Reading a nanobody interface on a Stenotrophomonas XVIPCD protein

The target is an X-Tfes XVIPCD domain-containing protein from an unclassified Stenotrophomonas, possibly just one domain of it: MPGHPDHALYEQIRDGVAALDAKHGRSFDAISERMSASLLVLAKDNDLSRVDHVVLSNATAQNPAGHTVFLVQGELNDPSHARASMPTAQAVQTPVEQSLQQYESVSQEAQQRAMSRELEQQSQEKQMQQEVRGRAASMG

The starting binder is a 115-residue nanobody: QVQLQESGGGLVQAGGSLRLSCAVSGISLRFGRIYWYRQAPGKQRELVAIIKLTGGTNYADSAKGRFTISRDNTKNTVYLQMDNLKPEDTAVYYCNAVYNGVEYWGQGTQVTVSS

Co-folded model of the target and the binder:
């Protein structure tokens, strides 16, 4: 939905998945929809605010090329970039409906984390004010 | 009702291993994160490990390389495998989850590591 807070994030993920499809001679299809929804969950679960790249893993001694899909926030060559990954098979096999349920849960938890930070900041400000007041009283 | 129940604690010699379990009821683990915390006498509660909804894990520096968090969604249970235990790992271990804006804690399980 265009009005949703994560609309831009989801569009970036869909664009990245479409680019991956094009590299492999594929059209954006039902597999791409499943992958996009799974990757939205991955992004939220790892607190990414945007996705600049969607890339597949290189082959390793243990795993073939493309075994893992990565989301990257930032430039690929920037050591401060943020990233998250999940198995490609899981990303393409998880039904969209399940991913949307997981997205709802992750979003609620992210909201709780934000609320907890706000309450902690307010508590620290109150403690700081009490400490200042206590110092003033003892300096008489 | 969401409930978290830890088990698997006990007395163990330094260098030994324990596996803690956090059995979860009232929610499915595939929709949430689970945290392990610990609290030693006279110390503040500290985070030990996280398992995220999508499977990623994070560890406190004191746990890295020795502890492993894992999840079994069919048993709705999270595990903390603790290897090469040290006396400083002695603490009550708690699992923790957030669901529908409410934070849930287990009652804790005691881990005691003797020298």
């Amino acid at each position: 939905m265009p009005g949703h807070p994560d609309h831009a994030l989801y569009e970036q993920i869909r664009d990245g998945v479409a680019a991956l499809d094009a590299k492999h001679g594929r059209s954006f299809d039902a597999i791409s929809e499943r992958m996009s929804a799974s990757l939205l969950v991955l992004a939220k679960d790892n607190d990414l605010s945007r996705v600049d790249h969607v890339v597949l893993s290189n082959a390793t001694a243990q795993n073939p090329a493309g075994h893992t899909v990565f989301l990257v926030q930032g430039e690929l060559n920037d050591p401060s970039h943020a990233r998250a990954s999940m198995p490609t098979a899981q990303a393409v096999q998880t039904p969209v409906e399940q991913s949307l349920q997981q997205y709802e849960s992750v979003s609620q938890e992210a909201q709780q984390r934000a609320m907890s930070r706000e309450l902690e900041q307010q508590s620290q400000e109150k403690q700081m004010q009490q400490e200042v007041r206590g110092r003033a009283a003892s300096m008489g | 009702q969401v409930q978290l129940q830890e088990s698997g604690g006990g007395l163990v010699q330094a260098g030994g291993s324990l596996r803690l379990s956090c059995a979860v009821s009232g929610i499915s683990l595939r929709f949430g994160r689970i945290y392990w915390y610990r609290q030693a006498p006279g110390k503040q509660r500290e985070l030990v490990a996280i398992i995220k909804l999508t499977g990623g894990t994070n560890y406190a520096d004191s746990a890295k390389g020795r502890f492993t968090i894992s999840r079994d969604n069919t048993k709705n249970t999270v595990y903390l495998q603790m290897d090469n235990l040290k006396p400083e790992d002695t603490a009550v271990y708690y699992c923790n989850a957030v669901y529908n804006g409410v934070e849930y804690w287990g009652q804790g399980t005691q881990v005691t590591v003797s020298s």

Residues are numbered sequentially along each chain, without an antibody numbering scheme. The site is mostly helical, with target Val41, Leu42, Asp45 and Asn46 in one stretch and Gln98 through Arg113 in another. The binder initially meets it with Arg30, Phe31, Arg33 and Tyr35 in CDR1, Lys52, Leu53 and Thr54 in CDR2, and Val98 in CDR3.

Nothing here is measured: every structure and outcome is a computed prediction. Each trial mutates the current lead, the best design so far.

Trial 1. Does mutating Arg30 to Ile and Ile34 to Val, both in CDR1, sacrifice predicted binding strength?

Prediction: No, strength improves greatly, and this becomes the current lead. Ile30 keeps the backbone hydrogen bond to target Gln102 and adds packing against Gln98, plausibly because a compact nonpolar group settles there more easily. Position 34 makes no steady contact before or after, but its contribution cannot be separated.

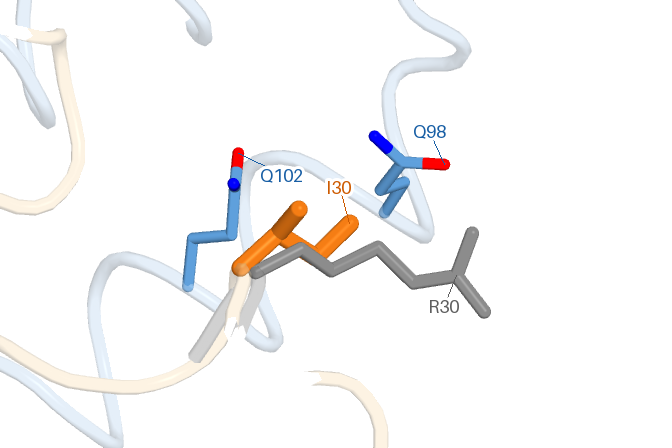
Arg30 to Ile beside target Gln98 and Gln102, with the old side chain gray, the new one orange and target residues blue. Only one of the repeated predictions is pictured each time, with dashes for its possible hydrogen bonds; the text counts only contacts that most of the models share.

Trial 2. Consider Arg33 to Ser, Tyr35 to Gly and Leu53 to Met. Do they raise, lower or preserve predicted binding?

Prediction: They lower it sharply, leaving no reliable pose. In the current lead, Arg33 forms a salt bridge with target Asp45, Tyr35 hydrogen-bonds to Glu109, and Leu53 rests against Asp45, Gln102 and Val106. Disturbing them together probably removes too much support.

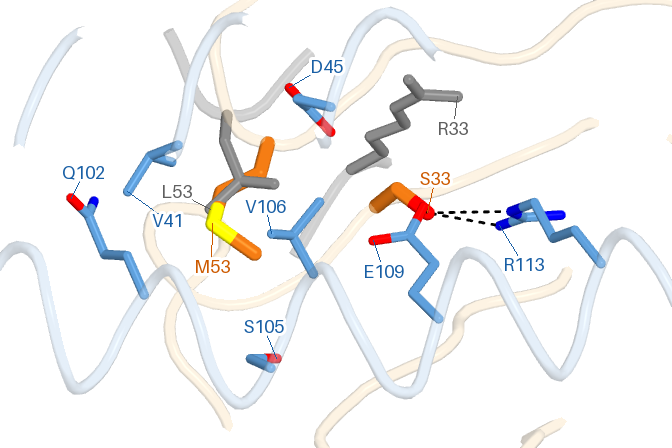
Leu53 to Met and Arg33 to Ser near target Asp45, Val106 and Glu109.

Trial 3. Is the variant with Phe31 to Tyr, Leu53 to Ile and Asn58 to Glu a predicted downgrade?

Prediction: No, an upgrade, and all three mutations carry forward. Tyr31 still lies against target Gln98, Gln101 and Gln102, and adds a hydrogen bond to Gln101, as its hydroxyl allows. Ile53 retains packing on Gln102 and Val106, while position 58 stays out of steady contact. The new bond may explain the gain, though it is not tested alone.

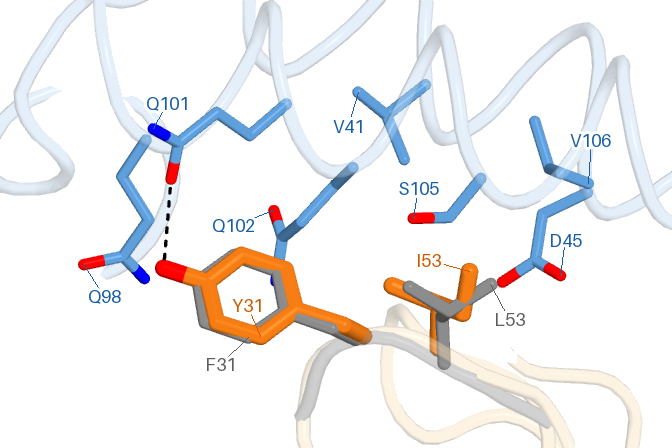
Phe31 to Tyr and Leu53 to Ile with target Gln98, Gln101, Gln102 and Val106.

Trial 4. A colleague expects Thr54 to Gly, in CDR2, to weaken binding. Does the prediction agree?

Prediction: Yes, it weakens greatly. Thr54 packs against target Val41 and Leu42 and hydrogen-bonds to Asp45 through both side chain and backbone. Glycine only grazes the surface, the pose shifts, and binder Ile30 and Tyr31 lose hydrogen bonds. Threonine's methyl and hydroxyl seem well matched to this partly greasy, partly acidic spot.

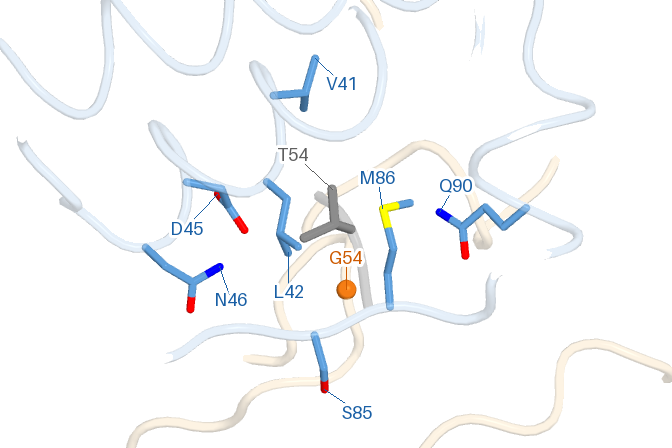
Thr54 to Gly near target Val41, Leu42 and Asp45.

Trial 5. Does Gly32 to Ala, in CDR1, sacrifice predicted strength?

Prediction: No, strength improves, giving a new current lead. Neither residue touches the target steadily, so alanine may act by restricting the loop's shape. Binder Arg33 gains a salt bridge to target Glu109, though it nears the like-charged Arg113, and Thr54 gains a backbone hydrogen bond to Gln90. Binder Tyr35, Asn96 and Glu103 give up contacts with Arg113.

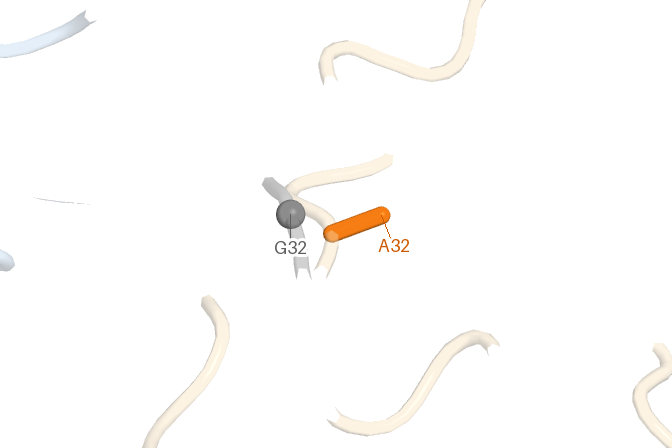
Gly32 to Ala, with no target residue near enough to draw.

Trial 6. Consider Tyr35 to Arg, Lys52 to Gly and Tyr99 to Ile. Which way does predicted binding move?

Prediction: Steeply down. Arg35 trades tyrosine's hydrogen bond and packing for a salt bridge with target Glu109, but puts positive charge near Arg113. Gly52 loses lysine's hydrogen bond to Asn46 and scarcely reaches Asp45, and Ile99 loses a faint touch on Ser105. Any of these could contribute.

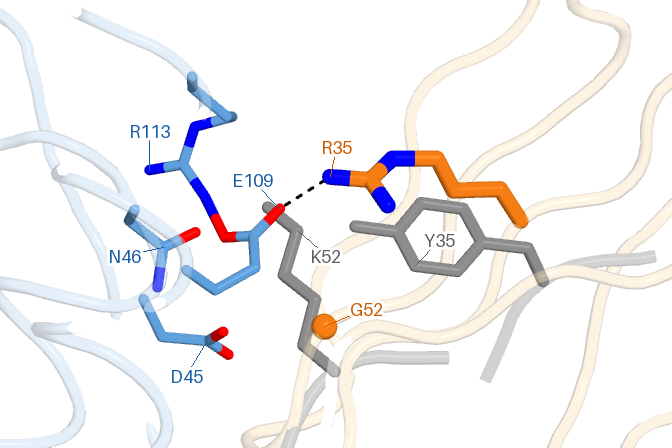
Tyr35 to Arg and Lys52 to Gly with target Asp45, Asn46, Glu109 and Arg113.

Trial 7. Should Lys52 to Phe, in CDR2, count as a predicted downgrade?

Prediction: Yes, a large one. The ring still packs against target Asp45 but cannot hydrogen-bond to Asn46, and binder Tyr35 stops packing on Glu109. Lysine's positive, hydrogen-donating tip probably suits this acidic, polar patch better.

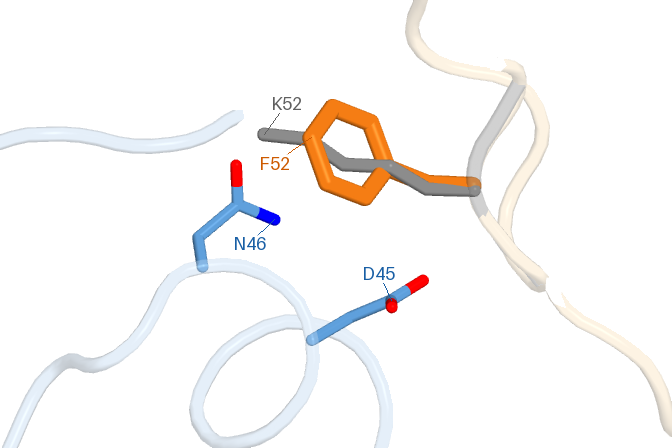
Lys52 to Phe beside target Asp45 and Asn46.

Trial 8. Is it true, as a colleague thinks, that Arg33 to Pro with Gly101 to Ser gives poorer predicted binding?

Prediction: Yes, far poorer. Pro33 still touches target Glu109 but forfeits the salt bridges to it and Asp45. In CDR3, Ser101 loses glycine's backbone hydrogen bond to target Gln112. Either mutation could also distort its loop.

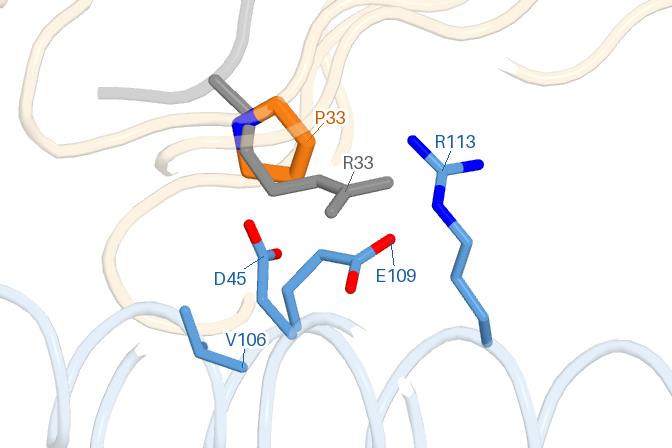
Arg33 to Pro near target Asp45, Glu109 and Arg113.

Trial 9. Does pairing Arg33 to Lys with Lys52 to Arg sacrifice predicted strength?

Prediction: Yes, a great deal. Lys33 keeps the salt bridge to target Glu109 but loses Asp45. Arg52 hydrogen-bonds to the Asp45 backbone in place of Asn46. Both charges are conserved, so reach and geometry apparently matter too.

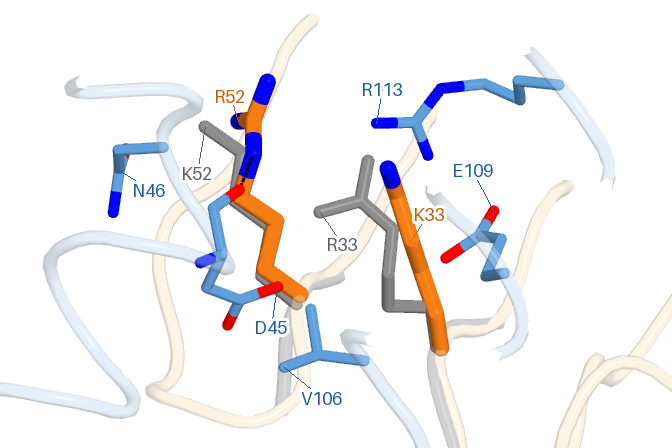
Arg33 to Lys and Lys52 to Arg with target Asp45, Asn46 and Glu109.

Trial 10. Consider Thr54 to Asp. Does it raise, lower or preserve predicted binding?

Prediction: It lowers it severely, and no dependable pose emerges. Judging from threonine's position, aspartate would bring negative charge next to target Asp45 and the nonpolar Val41 and Leu42, an unfavorable setting on both counts.

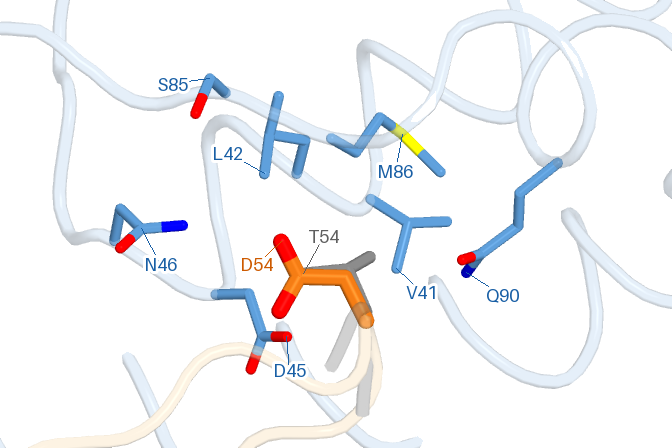
Thr54 to Asp laid onto the current lead's pose, near target Val41, Leu42 and Asp45.

Trial 11. Is Tyr35 to Glu, in CDR1, a predicted step down from the current lead?

Prediction: Yes, a plain downgrade. Tyrosine packs on and hydrogen-bonds to target Glu109, whereas glutamate makes no steady contact, perhaps through repulsion. Binder Arg33 also loses its hold on target Asp45, and Gly101 its bond to Gln112.

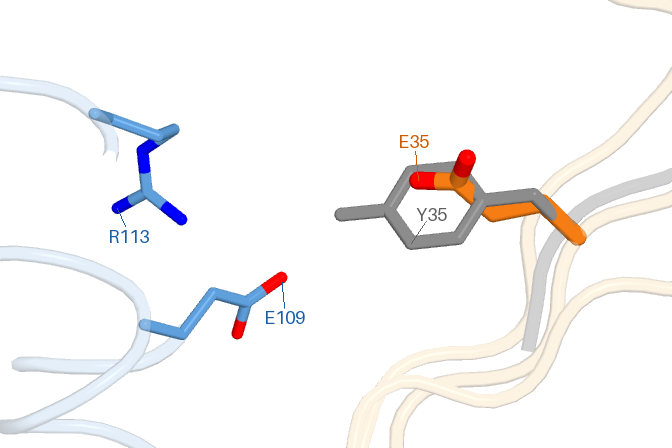
Tyr35 to Glu near target Glu109 and Arg113.

Trial 12. A colleague suspects that Arg33 to Val with Val98 to Asn binds more poorly. Is that the prediction?

Prediction: No, binding is comparable, and the current lead stays. Val33 packs on target Glu109 without arginine's salt bridges, but also without its like charge near Arg113. In CDR3, Asn98 keeps valine's packing on Glu109 and adds a hydrogen bond to Gln112, which may compensate. Arg33 is thus replaceable in at least this combination.

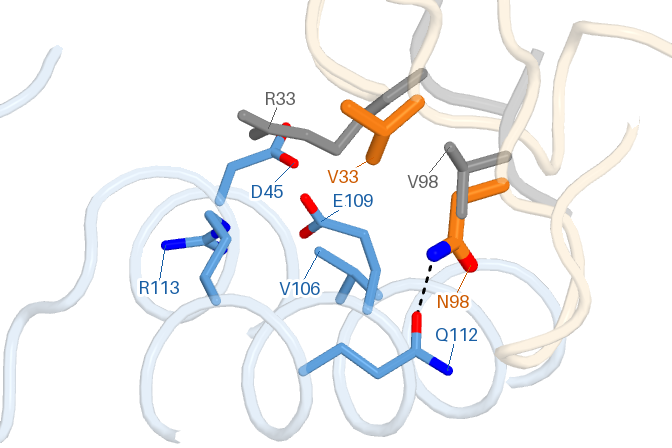
Arg33 to Val and Val98 to Asn with target Asp45, Glu109, Gln112 and Arg113.

Trial 13. Do Tyr31 to Ser and Arg33 to Ser sacrifice predicted strength?

Prediction: Yes, heavily. Ser31 retains target Gln102 and the backbone bond to Ser105 but loses Gln98 and Gln101. Ser33 hydrogen-bonds to Glu109 and loses Asp45. Both side chains seem too short to cover what their predecessors did.

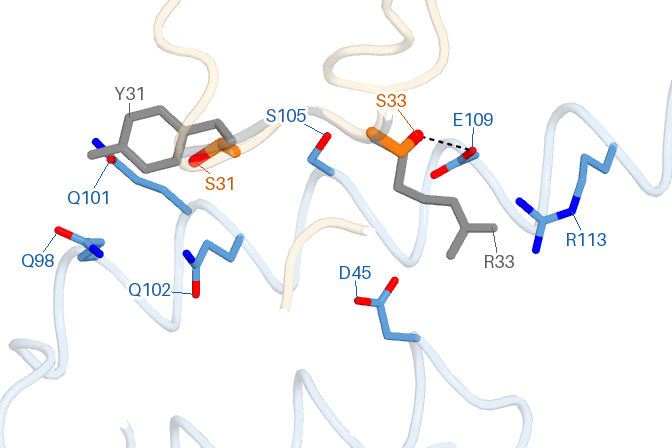
Tyr31 to Ser and Arg33 to Ser with target Asp45, Gln98, Gln101 and Glu109.

Trial 14. Consider Ile30 to Arg and Ile53 to Lys. What happens to predicted binding?

Prediction: It falls a long way, with no trustworthy pose. Ile30 packs on target Gln98, and Ile53 on Gln102 and Val106. Long, charged replacements may fit poorly, especially against valine, but their effects are not separated.

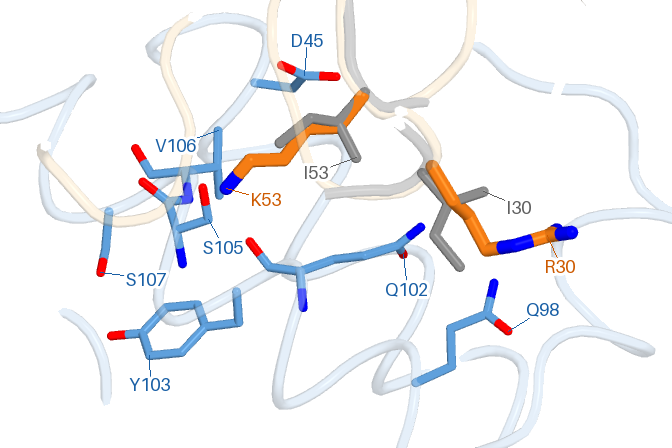
Ile53 to Lys and Ile30 to Arg laid onto the current lead's pose, near target Gln98, Gln102 and Val106.

Trial 15. Would Ile30 to Arg, Glu58 to Lys and Val98 to Leu amount to a predicted downgrade?

Prediction: Yes, a major one. Arg30 keeps isoleucine's contacts with target Gln98 and Gln102, Leu98 still packs on Glu109, and position 58 remains without steady contact. Binder Tyr35 loses packing on Glu109 and Thr54 its bond to Gln90, but these modest changes do not explain so large a drop.

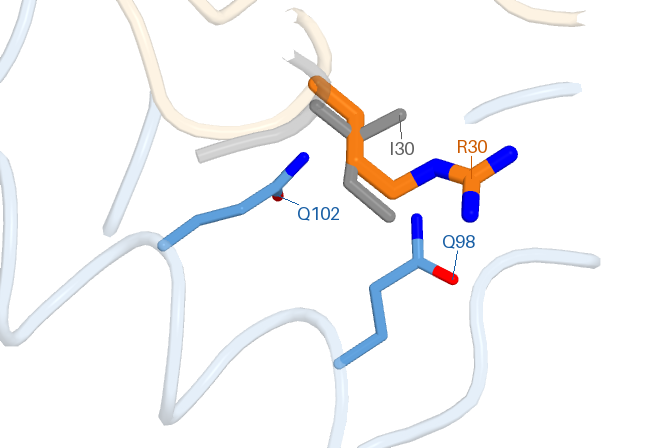
Ile30 to Arg beside target Gln98 and Gln102.

Trial 16. A colleague expects Ile30 to Ala with Arg33 to Gln to bind more weakly. Does the prediction bear that out?

Prediction: Yes, much more weakly, and the pose is too uncertain to read. Alanine offers less surface for target Gln98, and neutral glutamine cannot form arginine's salt bridges to Asp45 and Glu109. Either may contribute.

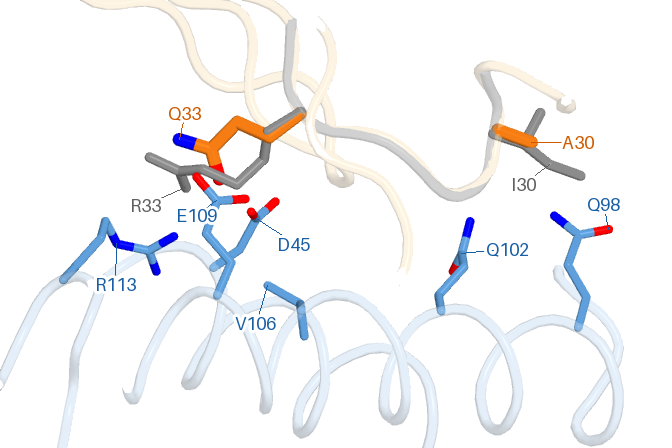
Arg33 to Gln and Ile30 to Ala laid onto the current lead's pose, near target Asp45, Gln98 and Glu109.

The best design overall comes from trial 5 and carries Arg30 to Ile, Phe31 to Tyr, Gly32 to Ala, Ile34 to Val, Leu53 to Ile and Asn58 to Glu. It is predicted to bind far better than the start, with a confidently modelled interface.

Its sequence is: QVQLQESGGGLVQAGGSLRLSCAVSGISLIYARVYWYRQAPGKQRELVAIIKITGGTEYADSAKGRFTISRDNTKNTVYLQMDNLKPEDTAVYYCNAVYNGVEYWGQGTQVTVSS

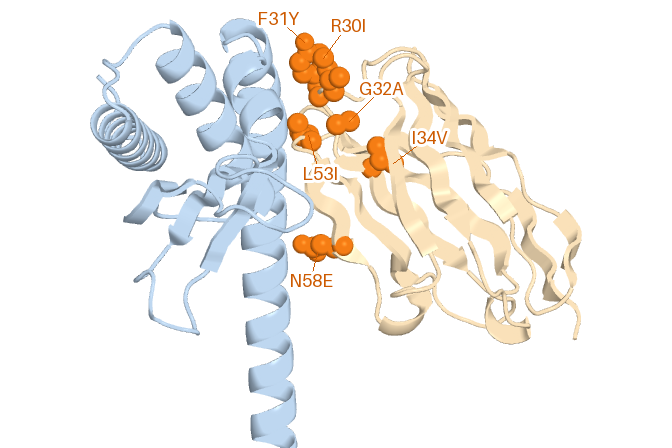
The final complex, with the target pale blue, the binder pale orange and side chains that differ from the start as orange spheres.

The predictions favor a binder that holds target Asp45 and Glu109 while covering the glutamines between Gln98 and Gln102. Single mutations give the clearest guidance: Thr54, small and partly polar, against target Val41, Leu42 and Asp45; Lys52 donating a hydrogen bond to Asn46; Tyr35 against Glu109; and alanine over glycine at binder position 32.

Combined mutations suggest branched nonpolar side chains at binder positions 30 and 53 and a hydrogen-bonding aromatic at 31. Arg33 spans both target acids, although valine is tolerated there alongside Asn98. The predictions argue against acidic residues at 35 or 54, glycine at 54, phenylalanine at 52, and exchanging the arginine and lysine at 33 and 52.